# Minibinder design against a NadR/Ttd14 AAA domain-containing protein

The target was the NadR/Ttd14 AAA domain-containing protein from a Flavobacteriales bacterium.

Target sequence: MQRVVITGGPSSGKTSIIDTLEKDGYAVFQEVARKVIQKQLKLGTNKVPWDDVSAFSKLVLKDQITQWNSIENTVAFYDRGIPDIIGYLNHGNKQLFSALKEASSRLRYDFVFILPPWRTIYTTDQERREDFKSAELIFEEIKMAYKKLNYSPITVPIGSVQERTRFIIDWLNG

Starting binder sequence: EKKKKKDDDDDDDDDDDDDEVKSARKFLSYFFLFYPEPTEAVSKFLRKARSIISSGSNNREDLKKLMKDFMLQ

Predicted starting complex, target first:
């Protein structure tokens, strides 16, 4: 069984690639962060990354451990992995809690694909460049987390959704 | 180094301006990571959010309300 992470920063097109893989019949585990954020906003807690990234990260870790244990196919794609959480905490200047250190070391993925950023410009150039820089810094922390855990992330070349999806599948078959 | 701020109390990294700037940048950085699609609705939301952030102090609750309304629709 192969656990394949797909991760990327802002404007990487990750959602389109995950959707294409699922449409093509591959097993996918969707990103959990949006669901955690929405649930916490409905509940009225502060457990969202911009208010309490440590509490948010504990909720994300719980759901990602469940995803890691839920593989039933010979291959499954994970829309972000447990090491992405290390990037969230490092960007927020928060300590890595023990359960995260343990899970990220023990619950391994077989391959990691990195989707490079595609767009850097927004409607208000100066403000958007600052916003984009901040989100790129989180993704740099994410990339470093995978490398420090001894992964060798594979950078997907820029291209269409179809070209990038084909690259991932060909790489796994080849 | 900055022992006075750290030693005085735990909420006092302060400079209320610094906390609001950190909160706004923290919000935007995490928001873009998870909600990166550049739709017109997202662009309008971000303009309103930046307007709230730049309008002064005590904007945290206004931003939380705007975000909740946008993301739960």
């Amino acid at each position: 069984m192969q656990r394949v992470v797909i991760t990327g920063g802002p404007s990487s097109g990750k959602t389109s690639i995950i959707d294409t893989l699922e449409k093509d019949g591959y097993a996918v585990f969707q990103e959990v962060a949006r669901k955690v954020i929405q649930k916490q906003l409905k509940l009225g807690t502060n457990k969202v990354p911009w208010d309490d990234v440590s509490a948010f990260s504990k909720l994300v870790l719980k759901d990602q451990i469940t995803q890691w244990n839920s593989i039933e196919n010979t291959v499954a794609f994970y829309d972000r992995g447990i090491p992405d959480i290390i990037g969230y905490l490092n960007h927020g200047n928060k300590q890595l809690f023990s359960a995260l250190k343990e899970a990220s070391s023990r619950l391994r993925y077989d391959f990691v694909f990195i989707l490079p950023p595609w767009r850097t410009i927004y409607t208000t150039d100066q403000e958007r460049r600052e916003d984009f820089k901040s989100a790129e810094l989180i993704f740099e922390e994410i990339k470093m987390a995978y490398k420090k855990l001894n992964y060798s992330p594979i950078t997907v070349p820029i291209g269409s959704v179809q070209e990038r999806t084909r690259f991932i599948i060909d790489w796994l078959n080849g | 180094e900055k022992k006075k701020k750290k030693d005085d109390d735990d909420d006092d990294d302060d400079d209320d301006d610094d906390d609001e700037v950190k909160s706004a940048r923290k919000f935007l950085s995490y928001f873009f990571l998870f909600y990166p699609e550049p739709t017109e609705a997202v662009s309008k939301f971000l303009r309103k959010a930046r307007s709230i952030i730049s309008s002064g102090s005590n904007n945290r609750e206004d931003l939380k309300k705007l975000m909740k309304d946008f993301m739960l629709q």

All structures and binding effects described here come from computation, with none measured experimentally.

## Helix 1 and its neighbors

Step 1, Ser29Gln + Arg47Tyr + Arg50Tyr + Leu72His, spanned all three binder helices and was predicted to diminish binding. Gln29 kept the hydrogen bond to target His91 but packed less extensively. Tyr50 gave up the salt bridges to target Glu127 and Asp131, His72 left target Leu41 and Lys42, and position 47 stayed out of contact. Any of these losses could have mattered.

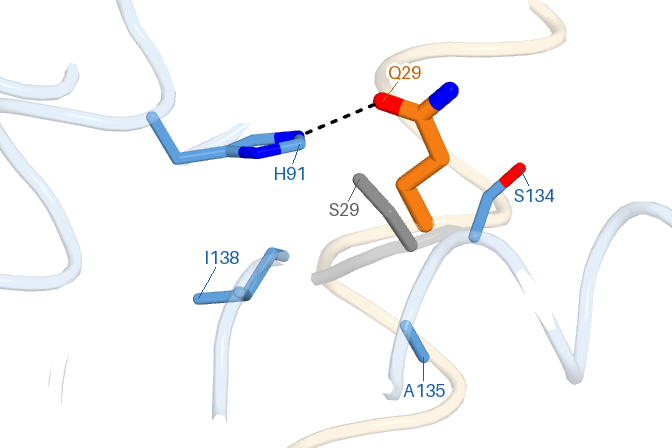
Ser29Gln near target His91, Ser134 and Ile138, with the old side chain in gray, the new one in orange and target residues in blue. The close-ups each come from a single predicted structure, whose polar contacts are dashed; the text counts only contacts that most of the models share.

In step 2, Lys26Ile + Phe34Leu + Glu37Gln + Lys64Tyr left predicted binding unchanged. At the end of helix 1, Leu34 lost the ring's contacts with target Phe56 and Tyr88 but kept the backbone hydrogen bond to target Arg34. Gln37, in the following loop, let go of target Thr15 and Arg34. Tyr64 in helix 3 traded a salt bridge with target Asp51 for packing and a hydrogen bond at target Trp50, perhaps offsetting the losses. Ile26 made no lasting contact, and the starting sequence remained the working design.

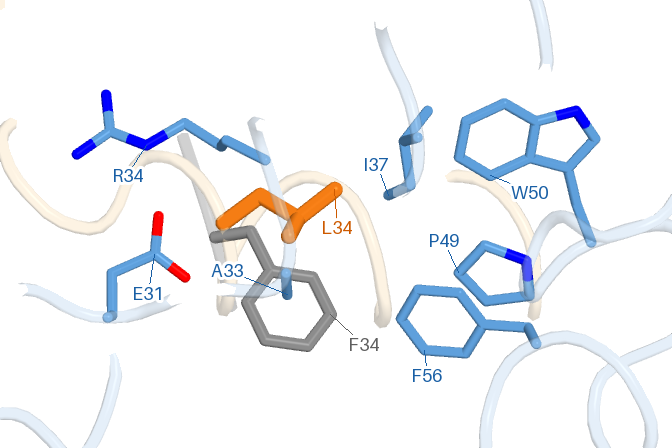
Phe34Leu among target Ala33, Arg34, Ile37 and Phe56.

Step 3, Phe32Tyr + Tyr35Met, was predicted to be tolerated but was not kept. The new hydroxyl in helix 1 hydrogen-bonded to target Asp131, while packing on target Arg128 disappeared. In the loop, Met35 only grazed target Arg34, against which the tyrosine had rested.

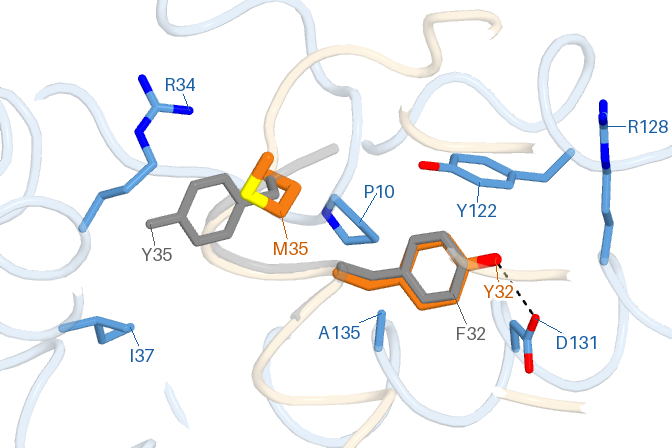
Phe32Tyr + Tyr35Met with target Arg34, Arg128 and Asp131.

Computed binding also held level in step 4, with Val42Leu + Leu46Tyr in helix 2. Tyr46 reached further than leucine, packing on target Arg128 and Asp131 and hydrogen-bonding to the latter, while Leu42 stayed clear of the target. Binder Ser29 and Glu37 lost hydrogen bonds, which may have cancelled the gain. The pair was set aside.

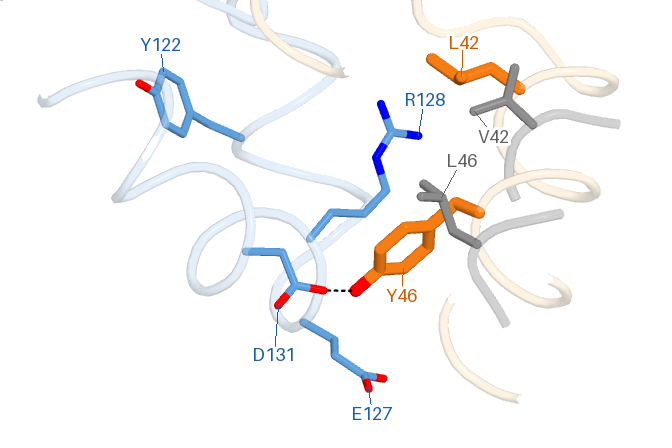
Leu46Tyr + Val42Leu near target Glu127, Arg128 and Asp131.

Step 5, Ser29Ala + Tyr30Leu + Tyr35Gln + Arg47Thr, was predicted to be tolerated and left the working design as it was. In helix 1, Tyr30 had packed among target Pro49, Trp50, Val53, Tyr88, His91 and Ile138 and hydrogen-bonded to the backbone of target Tyr88 and Gly92. Leu30 kept only part of that packing, and Ala29 lost the bond to target His91. Thr47 made no contact. Compensation may have come from Gln35 bonding to target Arg34 and from binder Lys26 and Phe31 engaging target His91 and Trp50, respectively.

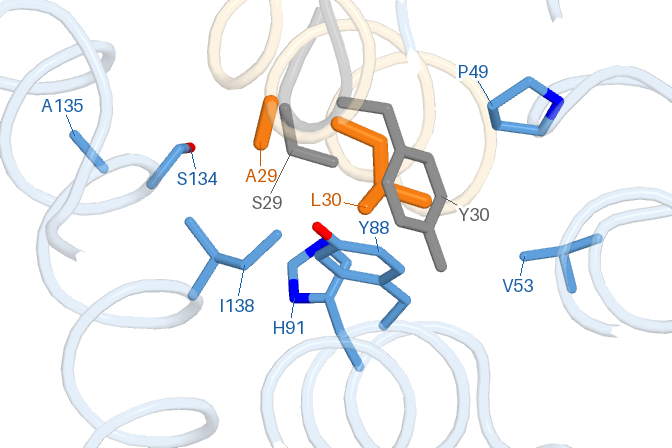
Tyr30Leu + Ser29Ala beside target Pro49, Tyr88, His91 and Ile138.

## Helix 3 and the central loop

In step 6, predicted binding was unchanged by Val42Phe + Met71Leu, and neither was retained. Leu71 in helix 3 reproduced methionine's packing on target Leu41 and Trp50 and its backbone hydrogen bond to target Gln38, suggesting that another aliphatic side chain could serve there. Phe42 in helix 2 newly reached target Phe132.

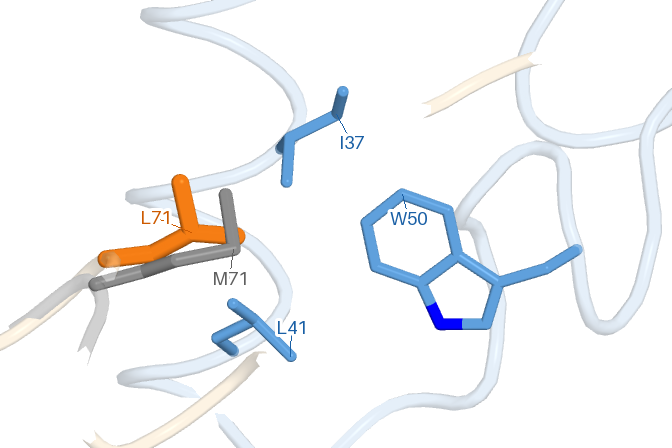
Met71Leu next to target Ile37, Leu41 and Trp50.

Step 7, Lys26Leu + Phe31His + Tyr35Asn + Leu72His, was predicted to be severely damaging. The binder could no longer be placed reliably, so its new contacts were unknown. Previously, Phe31 had brushed target Trp50, Tyr35 had rested on target Arg34 and Leu72 on target Leu41, while Lys26 was free. Making the first three more polar may have weakened several surfaces together.

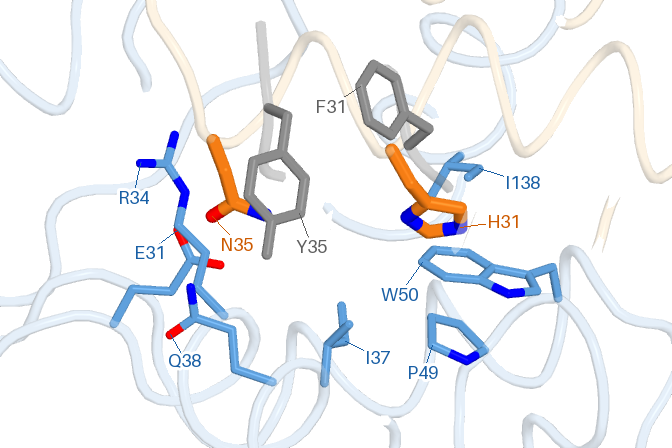
Tyr35Asn + Phe31His, laid onto the earlier design's pose, near target Arg34 and Trp50.

Computed binding fell sharply in step 8 with Tyr30His + Arg50Phe + Lys64Glu + Leu72Phe. Again the model gave no trustworthy arrangement. The set replaced the extensively packed Tyr30, removed the charge facing target Glu127 and Asp131, put an acid where lysine had paired with target Asp51, and enlarged the residue on target Leu41. Charge mismatch was plausible, but no single cause could be assigned.

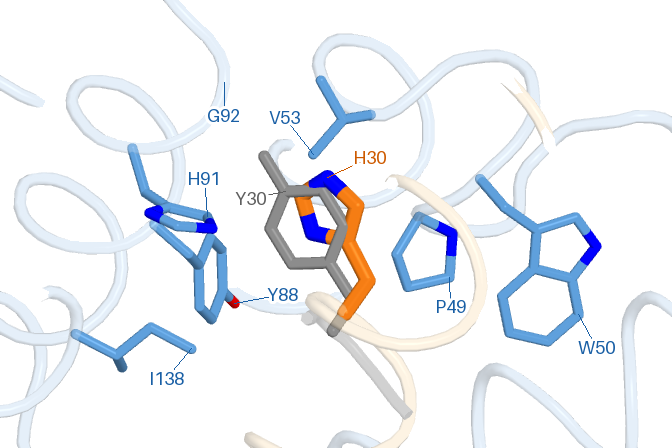
Tyr30His with target Pro49, Trp50, Tyr88, His91 and Gly92.

Step 9 made the single loop mutation Tyr35Lys, which was predicted to destabilize the complex. Lysine scarcely reached target Arg34, binder Pro36 left target Pro10, and binder Glu37 lost its bond to target Thr15. Similar losses had been tolerated in step 3. Since the neutral Met35 and Gln35 had both appeared in tolerated sets, a positive charge near the target's arginine was the likelier problem.

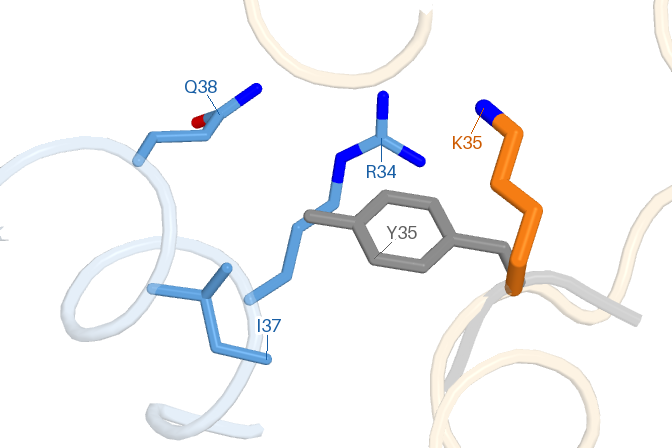
Tyr35Lys beside target Arg34, Ile37 and Gln38.

Step 10, Leu33Gly + Phe34His + Glu37Arg + Lys68Arg, greatly reduced predicted binding. No dependable complex emerged. Leu33 had packed on target Arg80, Tyr88 and Ile138, and Phe34 on target Ala33, Phe56 and Tyr88, so glycine and histidine probably stripped hydrophobic surface from the end of helix 1. Arg37 also reversed the charge that had paired with target Arg34. Lys68 in helix 3 had only skimmed target Leu41.

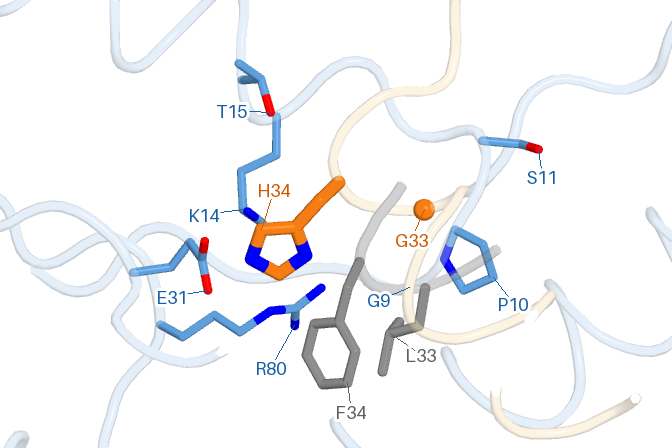
Phe34His + Leu33Gly near target Pro10, Lys14, Glu31 and Arg80.

## The surfaces around target Tyr88 and Leu41

Step 11, Leu33Met + Leu72Phe, was predicted to boost binding and became the working design. The binder shifted on the target. Met33 gave up leucine's packing and backbone hydrogen bond at target Arg80, kept target Tyr88 and Ile138, and added target His91. Binder Phe32 gained packing on target Pro10, Ser134 and Ala135. Phe72 covered target Leu41 and Lys42, as leucine had. A flexible methionine and a broader ring may have fitted these surfaces better, though their contributions could not be separated.

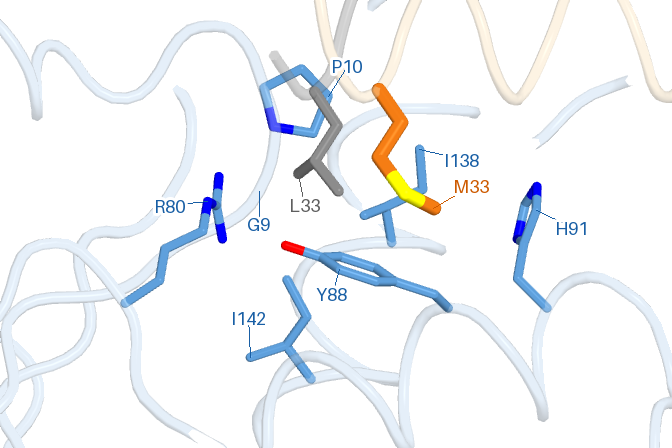
Leu33Met among target Arg80, Tyr88, His91 and Ile138.

In step 12, Phe31Leu in helix 1 was predicted to diminish binding strongly. Leucine packed on target Trp50, which phenylalanine had only brushed, and binder Pro38 gained contact with target Ile121. These contacts did not explain the drop. The ring may have supported the binder's own fold.

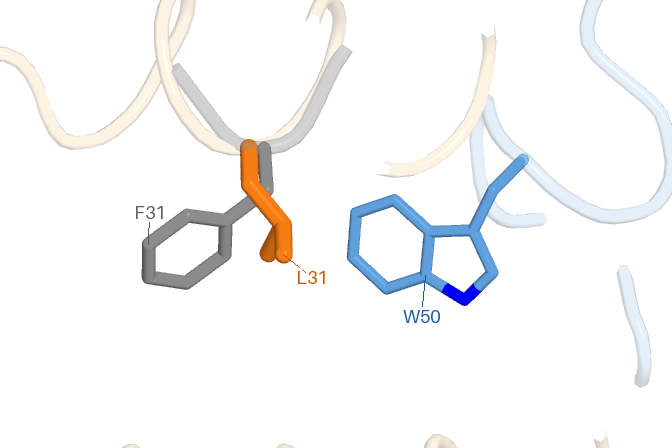
Phe31Leu beside target Trp50.

Step 13, Ser43Glu + Arg47Lys + Lys68Arg + Met71Val, improved predicted binding, and all were carried forward. In helix 2, Glu43 formed a salt bridge with target Arg128 where serine had made no contact, while Lys47 stayed off the target. In helix 3, Arg68 hydrogen-bonded to the backbone of target Leu41, and Val71 kept the packing on that residue and added target Gln38. The new polar pairings were plausible contributors, although neither was tested alone.

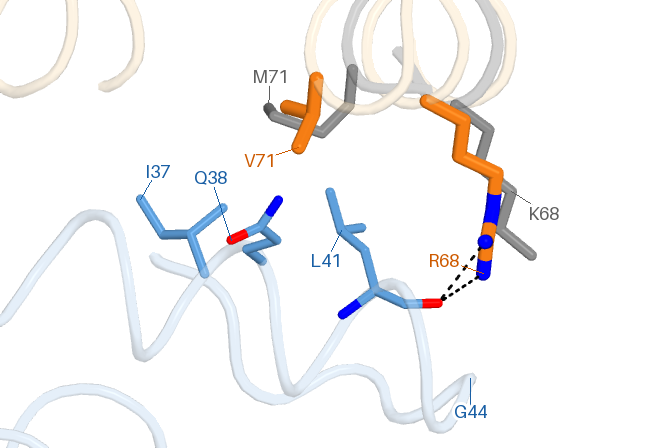
Met71Val + Lys68Arg near target Ile37, Gln38, Leu41 and Gly44.

Computed binding went down in step 14 with Glu37Pro + Asp62Lys. Pro37 exchanged the hydrogen bond to target Thr15 and salt bridge to target Arg34 for packing on target Tyr122. Binder Met33 also left target Tyr88 and His91, while position 62 in helix 3 remained out of contact. Gln37 had lost the same polar bonds in a tolerated set, so proline's constraint on the loop may have mattered more than the missing charge.

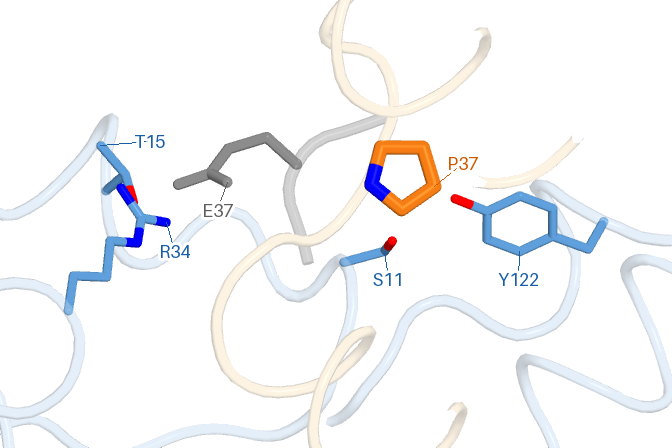
Glu37Pro with target Ser11, Thr15, Arg34 and Tyr122.

## Target Trp50 and the Glu127–Asp131 patch

Step 15, Phe27Met in helix 1, was predicted to be advantageous and joined the working design. Both side chains packed on target Trp50, but with methionine present, binder Phe31 and Tyr35 did so too. Binder Lys26 also gained a hydrogen bond to the backbone of target His91. The slimmer, more flexible side chain apparently let its neighbors settle closer.

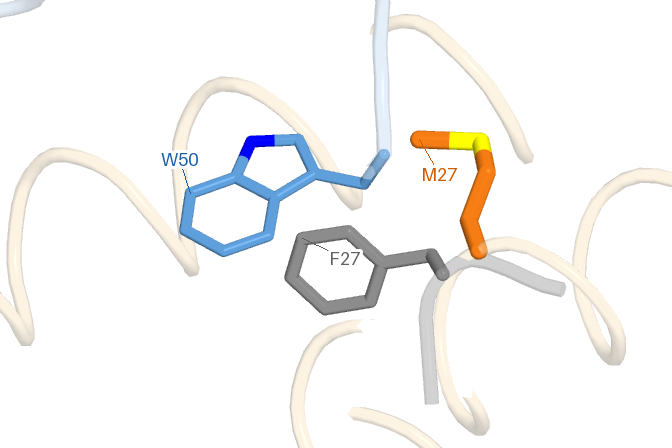
Phe27Met against target Trp50.

In step 16, Tyr30Lys + Phe32Leu + Glu43Gln + Arg50Lys was predicted to destabilize the complex. Lys30 kept only target Pro49 and Trp50, losing the tyrosine's other packing and its hydrogen bonds. Leu32 left target Asp131 and hardly reached target Pro10. In helix 2, Gln43 lost the salt bridge to target Arg128, and Lys50, though still positive, packed on target Glu127 without pairing with either acid. The cost may have been spread across these sites.

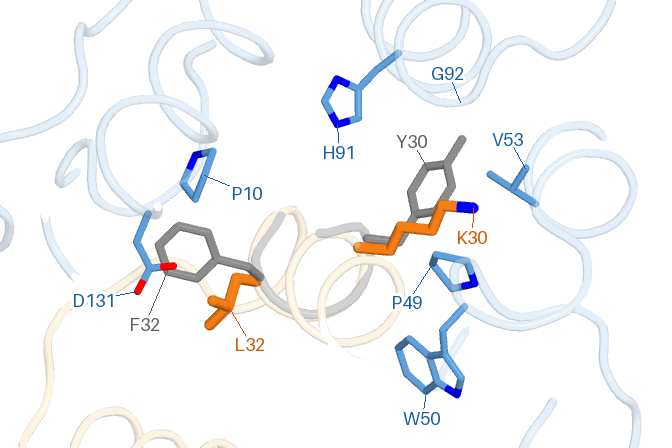
Tyr30Lys + Phe32Leu near target Pro10, Trp50, His91 and Asp131.

Predicted binding was reduced by Arg50Gly + Arg68Val in step 17. Gly50 abandoned target Glu127 and Asp131 and may also have loosened helix 2. Val68 packed on target Leu41 but lacked arginine's hydrogen bond to its backbone. A new salt bridge from binder Arg25 to target Glu127 apparently did not make up the difference.

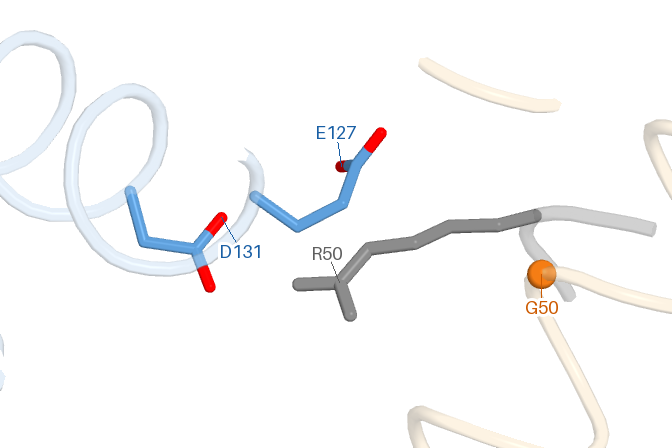
Arg50Gly opposite target Glu127 and Asp131.

Step 18 repeated Phe31Leu, now alongside Met27, and it was predicted to be damaging, though less severely than before. Leucine packed on target Trp50 as phenylalanine had, but binder Tyr35 lost its contact there. Both tests suggested a shaping role for the ring beyond its direct contact.

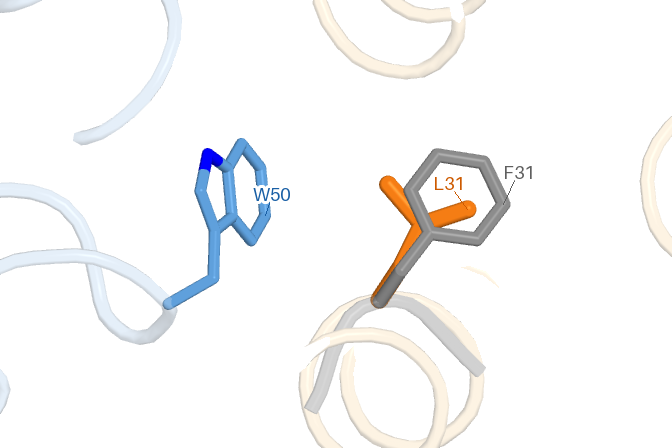
Phe31Leu next to target Trp50.

## What the target wants from a binder

The best design combined Phe27Met + Leu33Met + Ser43Glu + Arg47Lys + Lys68Arg + Met71Val + Leu72Phe. Its predicted binding was far better than that of the starting design, and its interface was modelled with confidence.

Final binder sequence: EKKKKKDDDDDDDDDDDDDEVKSARKMLSYFFMFYPEPTEAVEKFLKKARSIISSGSNNREDLKKLMRDFVFQ

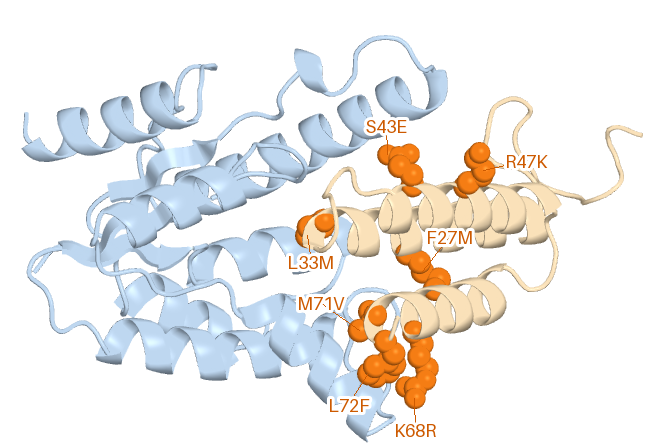
The whole final complex, with the target in pale blue, the binder in pale orange and side chains that differ from the start as orange spheres.

The predictions favored a largely hydrophobic helix 1 spanning target Trp50, Tyr88 and His91. The clearest preferences, each isolated by single mutations, were methionine over phenylalanine at binder position 27, phenylalanine over leucine at 31, and tyrosine over lysine at 35. Binder Tyr30, Phe32, Met33 and Phe34 carried much of the remaining packing, although leucine at 30 or 34 and tyrosine at 32 appeared in tolerated sets.

Around this core, the predictions favored complementary charges: binder Glu43 against target Arg128, and binder Arg50 against target Glu127 and Asp131. Every set that replaced Arg50 fared worse, though none isolated it. Helix 3 did best with Lys64 facing target Asp51, Arg68 reaching the backbone of target Leu41, and hydrophobic residues at 71 and 72 covering that leucine.

The predictions argued against positive charge in the binder loop beside target Arg34. On evidence from combined mutations only, they also disfavored proline at binder position 37, glycine at 33, lysine at 30, an acid at 64, and histidine at 30, 31, 34 or 72.